# Fitting an antibody Fv to a charged face of a HEAT repeat protein

This site on a HEAT repeat domain-containing protein from Heteroscleromorpha posed an awkward chemical problem: acidic, basic and amide side chains crowded around scattered nonpolar ones. Covering such a surface strips water from polar groups, which then need new partners.

Target sequence: MCDETISEYIERTYDPSPLRRRRALKELCPCHVRQDIPQIWQRIFQMLGDESGIVRDQALHALGDGSPSHMEAEIVEAAERLYNDPHPDVKKKARRMMNSYRKTGKWNVL

Starting Fv: VH: EVQLVESGGGLVQPGGSLRLSCAASGFTFGDYWMSWVRQAPGKGLEWVANIGLLSLLTYYLDSLKGRFTISRDNAKNSLYLQMNSLRAEDTAVYYCARADGSGYFGFDPWGQGTLVTVSS VL: DIQMTQSPSSLSASVGDRVTITCRASQGIGSYLAWYQQKPGKAPKLLLYAASSLQSGVPSRFSGSGSGTDFTLTISSLQPEDFATYYCQQSDSSLITFGQGTKVEIK

In silico complex, binder last:
Amino acid sequence: MCDETISEYIERTYDPSPLRRRRALKELCPCHVRQDIPQIWQRIFQMLGDESGIVRDQALHALGDGSPSHMEAEIVEAAERLYNDPHPDVKKKARRMMNSYRKTGKWNVL
Amino acid sequence: EVQLVESGGGLVQPGGSLRLSCAASGFTFGDYWMSWVRQAPGKGLEWVANIGLLSLLTYYLDSLKGRFTISRDNAKNSLYLQMNSLRAEDTAVYYCARADGSGYFGFDPWGQGTLVTVSS
Amino acid sequence: DIQMTQSPSSLSASVGDRVTITCRASQGIGSYLAWYQQKPGKAPKLLLYAASSLQSGVPSRFSGSGSGTDFTLTISSLQPEDFATYYCQQSDSSLITFGQGTKVEIK
């Protein structure tokens, strides 16, 4: 099912092209997600600070979709940090996550 | 106009306590992280604490944990710093700052600062 | 804990000079870096955030570059009002650190 090693995935997330970095995030293999691999989630959290808003947007989406429950504090912090992000899609996602979290305690609503 | 005004500084003996306040105006206070930063006389900037939008997340300079408490009251547009067990090395000008993105977007604006002097 | 090291600690320069200040992080911080200017008796003023984004109202002679661990603030042509102390600041986590400062003095 997963043809790509963790190391190969991480390498793609460092591509100098923001479009290719975004594609790496979109193409995260489901088996890597299910295995809860710390290096993958640590890299995705780092990508919330990417210079490109399209990369930050995709990183936040990935966290909203599949992040493990033991990372709740980090995810809430990320949404609070991005609350006023200048990129409109990032800002919208962060505010949606925070509004849901305030009301229900759930952040996986993207 | 965005403004931050600190108050509550003064002279205190070692082991004493002070509570600093910061009054905010000109922006939606509850939409922003807030910060305290201090500067000892003739020294550089030292971060003290950050607080998230709803007081859910607080972060401190490690050496200050247990002595200092950051808090906010969004209904009053106010940020607070409770300082207990004060020491001579806590002597500094204390600045309130708006810390968008917990500092990712920079600290802007800063208040004028309030001086805390810890001396016998 | 992320340590920020500025270089140099001080420098002397003349009006019109190109001034370069560097800031190095003890670990990768992406682009989570801001630069501040502080004049004696005043609060710091934000110059740049996100390594290279110029704050509104800051003159275009100020620019920033870098990512990861090595960052640079450049003043392309130093003006009399630019004599001040400059600080970098990382925000990779909510545990903020500042560099020790760089004092820019008139030669």

All structures were computer models, and the effects on binding were predicted by scoring them, not measured. H: and L: mark the antibody's heavy and light chains, each numbered sequentially; residues without a prefix belong to the target. Each mutant was built on and compared with the reference, the best design up to that point.

## CDR-L3 beside E77

L:S94G was predicted to weaken binding sharply. The serine had hydrogen-bonded to E77, and the mutant gave no reliable binding pose. Glycine removes the hydroxyl and loosens the backbone, either of which could have mattered.

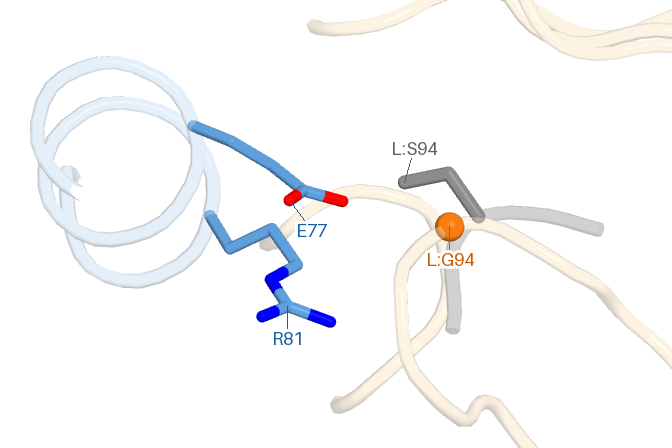
L:S94G near E77 and R81, with the old side chain in gray, the new one in orange and target residues in blue. Dashes in these pictures mark polar contacts in a single prediction; only those that persist from model to model count as bonds in the text.

L:S94R also underperformed badly in silico, again without a dependable pose. Arginine might have paired with E77, but it is far longer than serine and R81 lay nearby. Together, these mutants suggested that a small polar side chain suited the position.

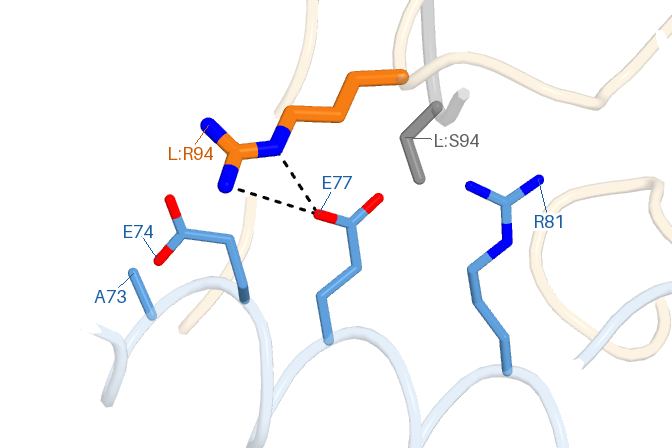
L:S94R with A73, E74, E77 and R81.

## Heavy-chain aromatics around R81 and N84

H:D31N with H:W33H was inferior by the score. H:D31 had rested on Y83 and hydrogen-bonded to N84 through its backbone, while H:W33 covered E77, E80 and R81 and bonded to the E80 backbone. Histidine offers much less surface than tryptophan, a plausible cause, but the pose was uncertain and neither replacement was tested alone.

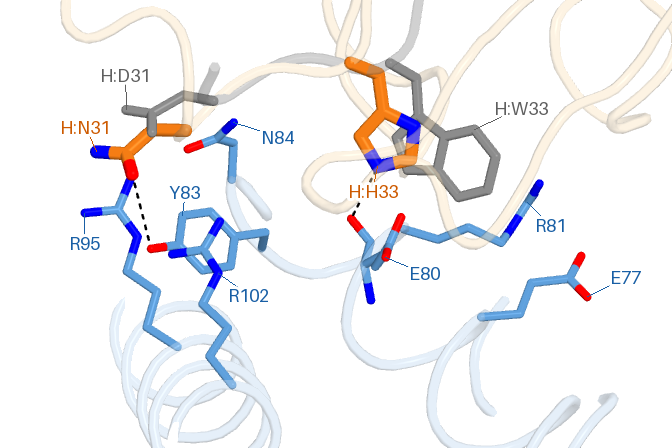
H:W33H and H:D31N with E77, E80, R81, Y83 and N84.

The pair H:D31T and H:F105N was predicted to be very harmful. Besides altering H:D31, it exchanged a ring lying against D85 and P86 for a small amide. Aromatic rings pack well on proline, so that loss may have contributed, though no trustworthy pose emerged.

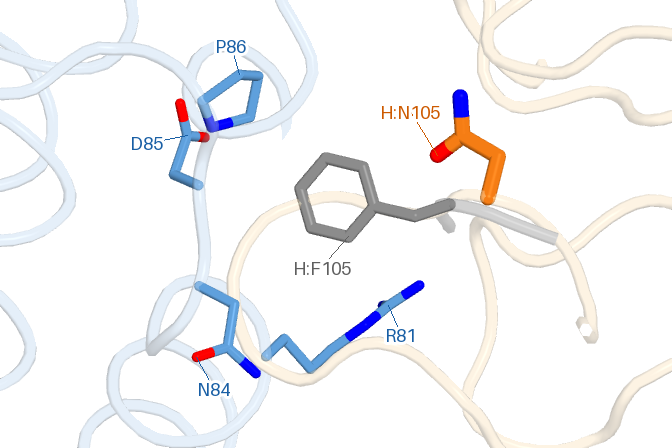
H:F105N, laid onto the reference pose, with R81, N84, D85 and P86.

Combining H:Y32S and H:Y104Q gave a far inferior score and no settled pose. H:Y32 had only grazed N84, and H:Y104 had brushed G49, D50, R56 and R81. Such light contacts hardly explained the drop; perhaps the rings also supported their own loops.

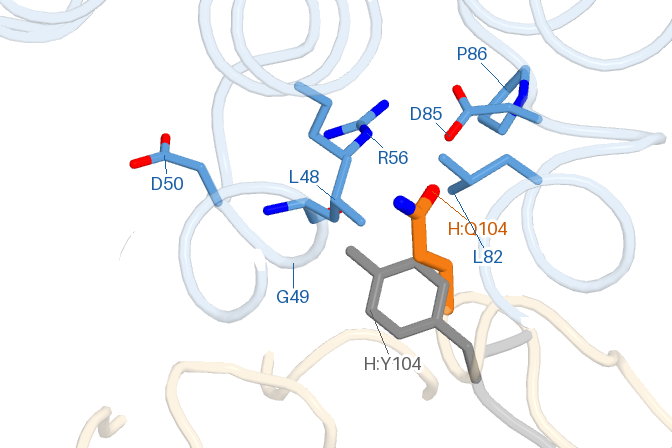
H:Y104Q, laid onto the reference pose, with G49, D50, R56 and neighboring residues.

## The loops flanking R81

L:S93R outperformed the starting design in silico and became the reference. The serine had skimmed E77 and R81, and the arginine only skimmed R81. Attraction to this acid-rich face was conceivable, but no direct contact accounted for the gain.

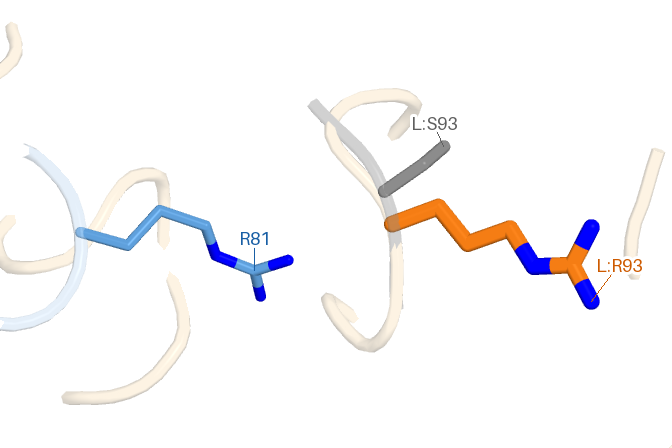
L:S93R beside R81.

The triple mutant H:D100P, H:F105V and L:Y32F was predicted to bind much more weakly, and could not be placed with confidence. H:D100 had hydrogen-bonded to N84, H:F105 had covered D85 and P86, and L:Y32 had lain against G49 and R81, bonding to the G49 backbone. A constrained loop, a smaller hydrophobe and a missing hydroxyl were all possible causes.

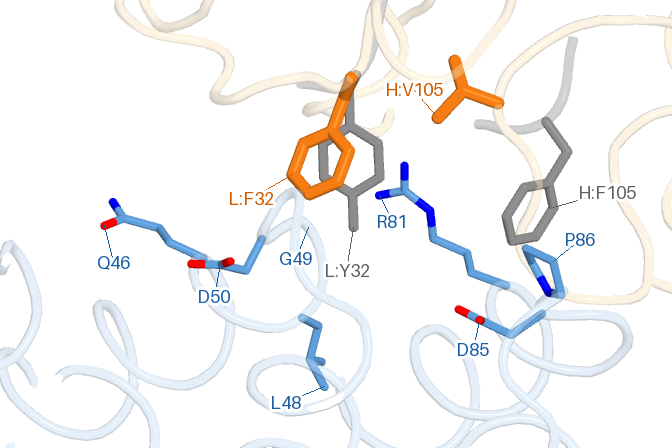
L:Y32F and H:F105V, laid onto the reference pose, with G49, R81, D85 and P86.

H:Y59P plus H:S102G was superior by the score, and both were carried forward. Proline gave up what had become a marginal contact with E77, while glycine, like the serine, stayed just within reach of R81. The larger changes were in CDR-H2: H:L53 moved its packing from E80 to M98, H:L54 reached Y101 and bonded to E80 through its backbone, and H:L57 left V76 and E80. Any benefit therefore seemed indirect.

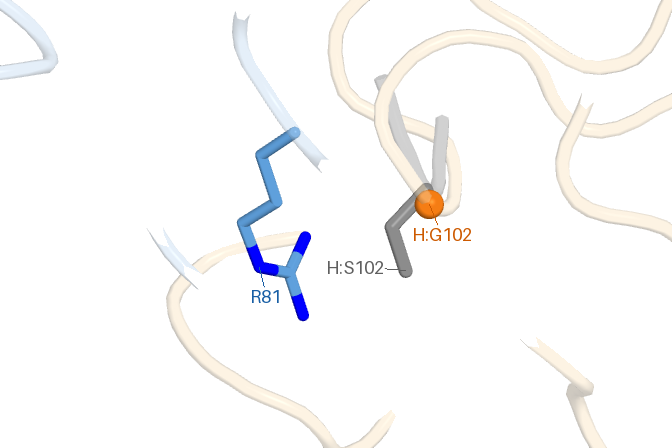
H:S102G beside R81.

## CDR-H2 at E80 and the light chain along F45 to E51

H:L53R with H:Y104F was predicted to weaken binding. The leucine had packed against Y83 and M98, with a backbone hydrogen bond to E80. Arginine kept Y83 and formed a salt bridge with E80, but brought its charge close to R102, and H:L54 lost its hold on E80 and M98. H:F104 settled against G49 and R56, where the tyrosine had only brushed G49 and D50. Repulsion may have offset the salt bridge, although the replacements were not separated.

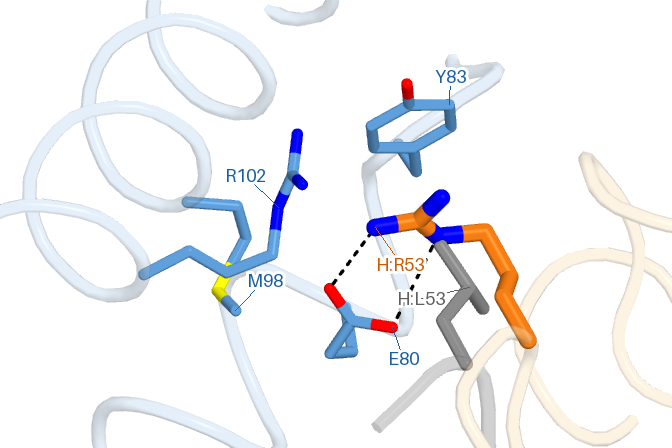
H:L53R among E80, Y83, M98 and R102.

Reverting with H:P59Y while adding L:D92F was predicted to be harmless but no help, so the reference stayed. Neither old residue had a lasting target contact. The tyrosine now rested on E77 and the phenylalanine on Q42, F45 and Q46, while CDR-H2 lost contacts with M98 and R102 and regained packing on E80. The gains and losses may have canceled.

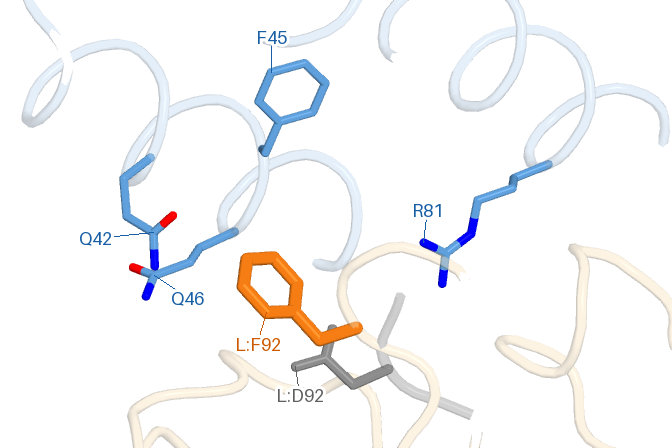
L:D92F with Q42, F45, Q46 and R81.

H:P59Y together with L:Y32I and L:S53R was predicted to strengthen binding, and this mutant became the reference. The restored tyrosine hydrogen-bonded to E77. Isoleucine gave up the bond to the G49 backbone but packed on both Q46 and G49, so a hydroxyl was not essential there. L:R53 formed a salt bridge with E51, where serine had made no stable contact, and H:D31 gained one with R95. Charge pairing and close nonpolar packing were both plausible contributors.

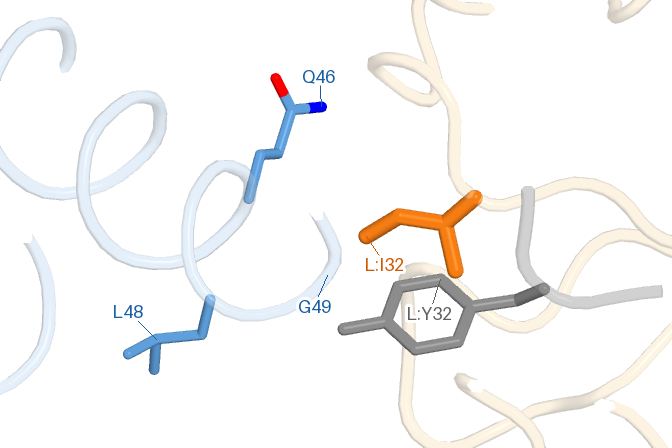
L:Y32I with Q46, L48 and G49.

On this background, L:D92F alone was superior by the score and was kept. The aspartate had by now been hydrogen-bonding to Q46; the ring instead lay against F45 and Q46. L:S91 and L:S94 gained backbone hydrogen bonds to R81 and E77, respectively, while H:D31 lost R95. Covering the exposed F45 probably helped, though the earlier neutral result suggested a dependence on the surrounding residues.

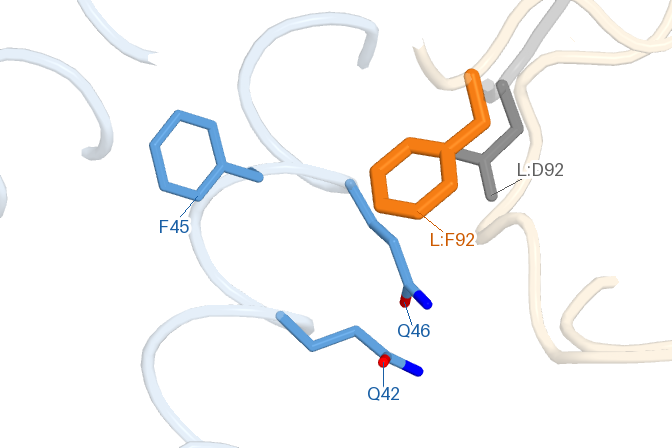
L:D92F with Q42, F45 and Q46.

H:L56F and L:G30K together underperformed severely in silico. Their predecessors had only grazed E80 and the R43/Q46 pair, respectively. The phenylalanine reached Y101 and the lysine bonded to the Q46 backbone, but the Fv shifted, and H:Y104 lost its packing on L48, G49 and L82. New contacts at the rim apparently cost more valuable ones at the center.

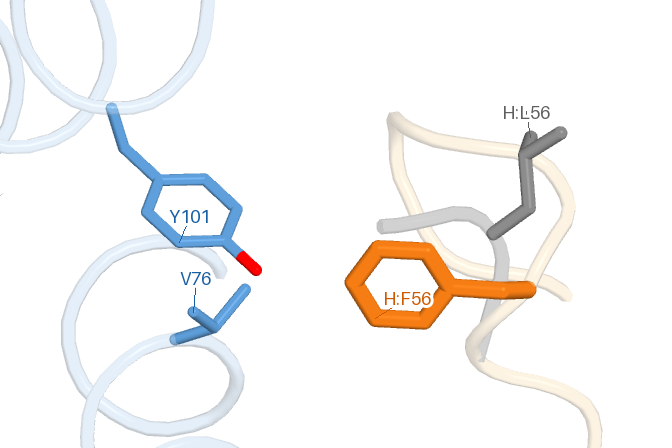
H:L56F with V76 and Y101, the earlier binder laid onto the new pose.

The score was essentially unchanged by H:S55G with L:R53H, and neither was retained. Glycine lost the serine's hydrogen bonds to E80, while histidine stayed against E51, exchanging the salt bridge for a hydrogen bond. E51 thus seemed to accept either partner.

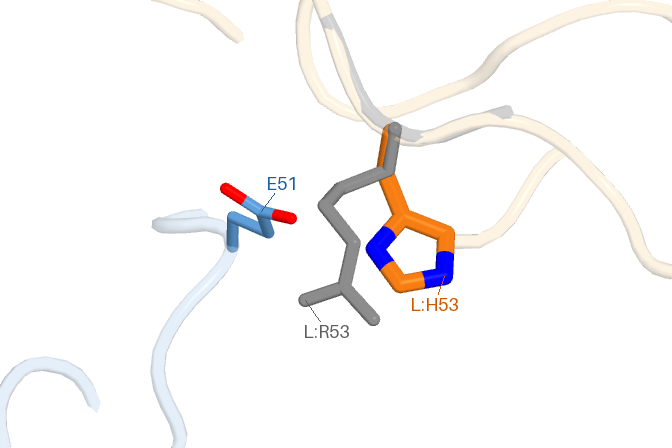
L:R53H beside E51.

A mutant carrying H:S55N, L:I29D and L:I32V was predicted to weaken binding greatly. Asparagine lost the bonds to E80, aspartate pressed against Q46 where isoleucine had scarcely reached, and the shorter valine left Q46 and only grazed G49. The Fv shifted, breaking the L:G28 backbone bond to Q46. Since the E80 bonds had just appeared dispensable, a disturbed CDR-L1 was the likelier cause, especially as position 29 usually anchors that loop with a buried hydrophobe.

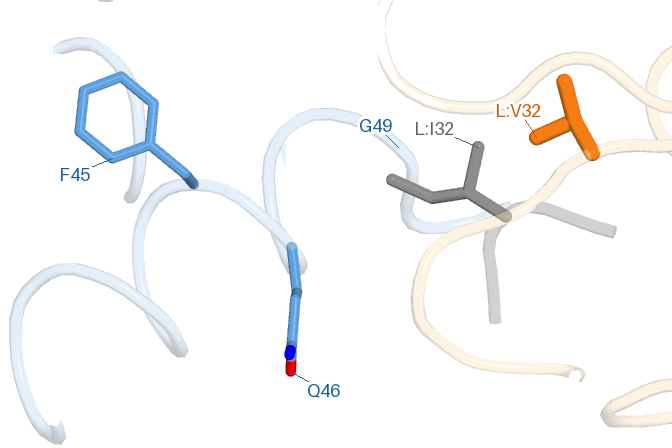
L:I32V with F45, Q46 and G49.

## CDR-H3 near L82 and CDR-L1 near R43

H:D100E with H:G101L was predicted to be helpful and became the reference. Neither acid at position 100 held a consistent target contact by this stage. The glycine had merely brushed R81, whereas leucine packed against R56, L82 and D85, and H:F105 moved from R56 and P86 toward E51. Filling the space over L82 was the most evident explanation, although leucine was never tested alone.

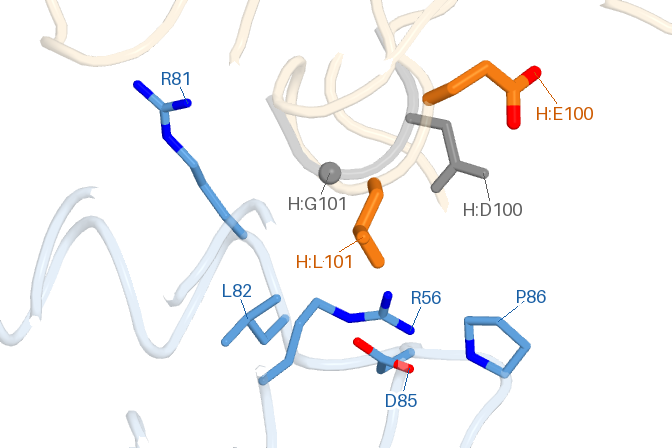
H:G101L and H:D100E with R56, R81, L82, D85 and P86.

H:G102K paired with L:G30R was far inferior by the score and yielded no convincing pose. The glycines had sat close to R81 and to R43 and Q46, respectively. Each replacement put a long cation near a target arginine, so crowding, repulsion or lost backbone freedom could have been responsible.

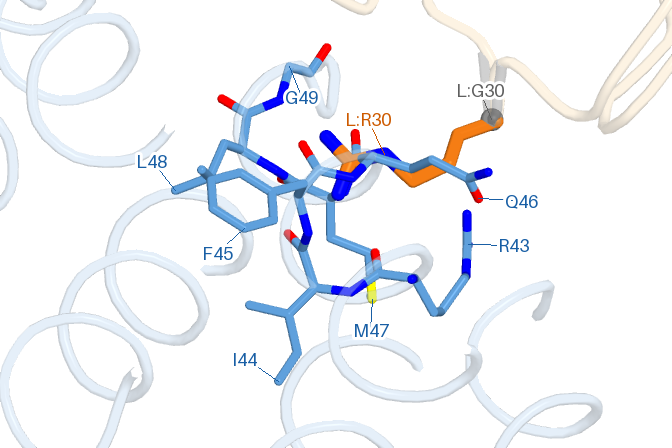
L:G30R, laid onto the reference pose, with the target stretch from R43 to G49.

## The interface as a whole

The best design was the H:D100E/H:G101L mutant, which also carried H:S102G, L:Y32I, L:S53R, L:D92F and L:S93R. It far outperformed the starting Fv in silico, with a confidently modelled interface.

Final Fv: VH: EVQLVESGGGLVQPGGSLRLSCAASGFTFGDYWMSWVRQAPGKGLEWVANIGLLSLLTYYLDSLKGRFTISRDNAKNSLYLQMNSLRAEDTAVYYCARAELGGYFGFDPWGQGTLVTVSS VL: DIQMTQSPSSLSASVGDRVTITCRASQGIGSILAWYQQKPGKAPKLLLYAASRLQSGVPSRFSGSGSGTDFTLTISSLQPEDFATYYCQQSFRSLITFGQGTKVEIK

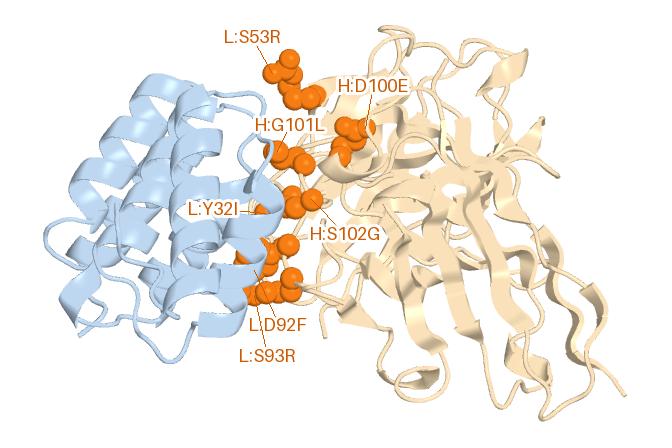
The final complex, with the target in pale blue, the binder in pale orange and side chains differing from the start as orange spheres.

The predictions favored broad packing across the center: tryptophan at H:33 on E80 and R81, leucine at H:53 on E80 and Y83, leucine at H:101 over L82, and aromatics at H:104 and H:105 along L48 to E51. On the light chain, they favored phenylalanine at L:92 against F45, isoleucine at L:32 against Q46 and G49, and arginine or histidine at L:53 facing E51. Backbone hydrogen bonds to Q46, E80, R81 and N84 supplied polar partners, and serine was preferred at L:94.

They disfavored mutants that shrank the heavy-chain aromatics at 33, 104 or 105, placed a charge at L:29, or put long cations at H:53, H:102 or L:30, near the target's arginines. Most of that evidence came from combined replacements, so it spoke more firmly to the overall pattern than to any single position.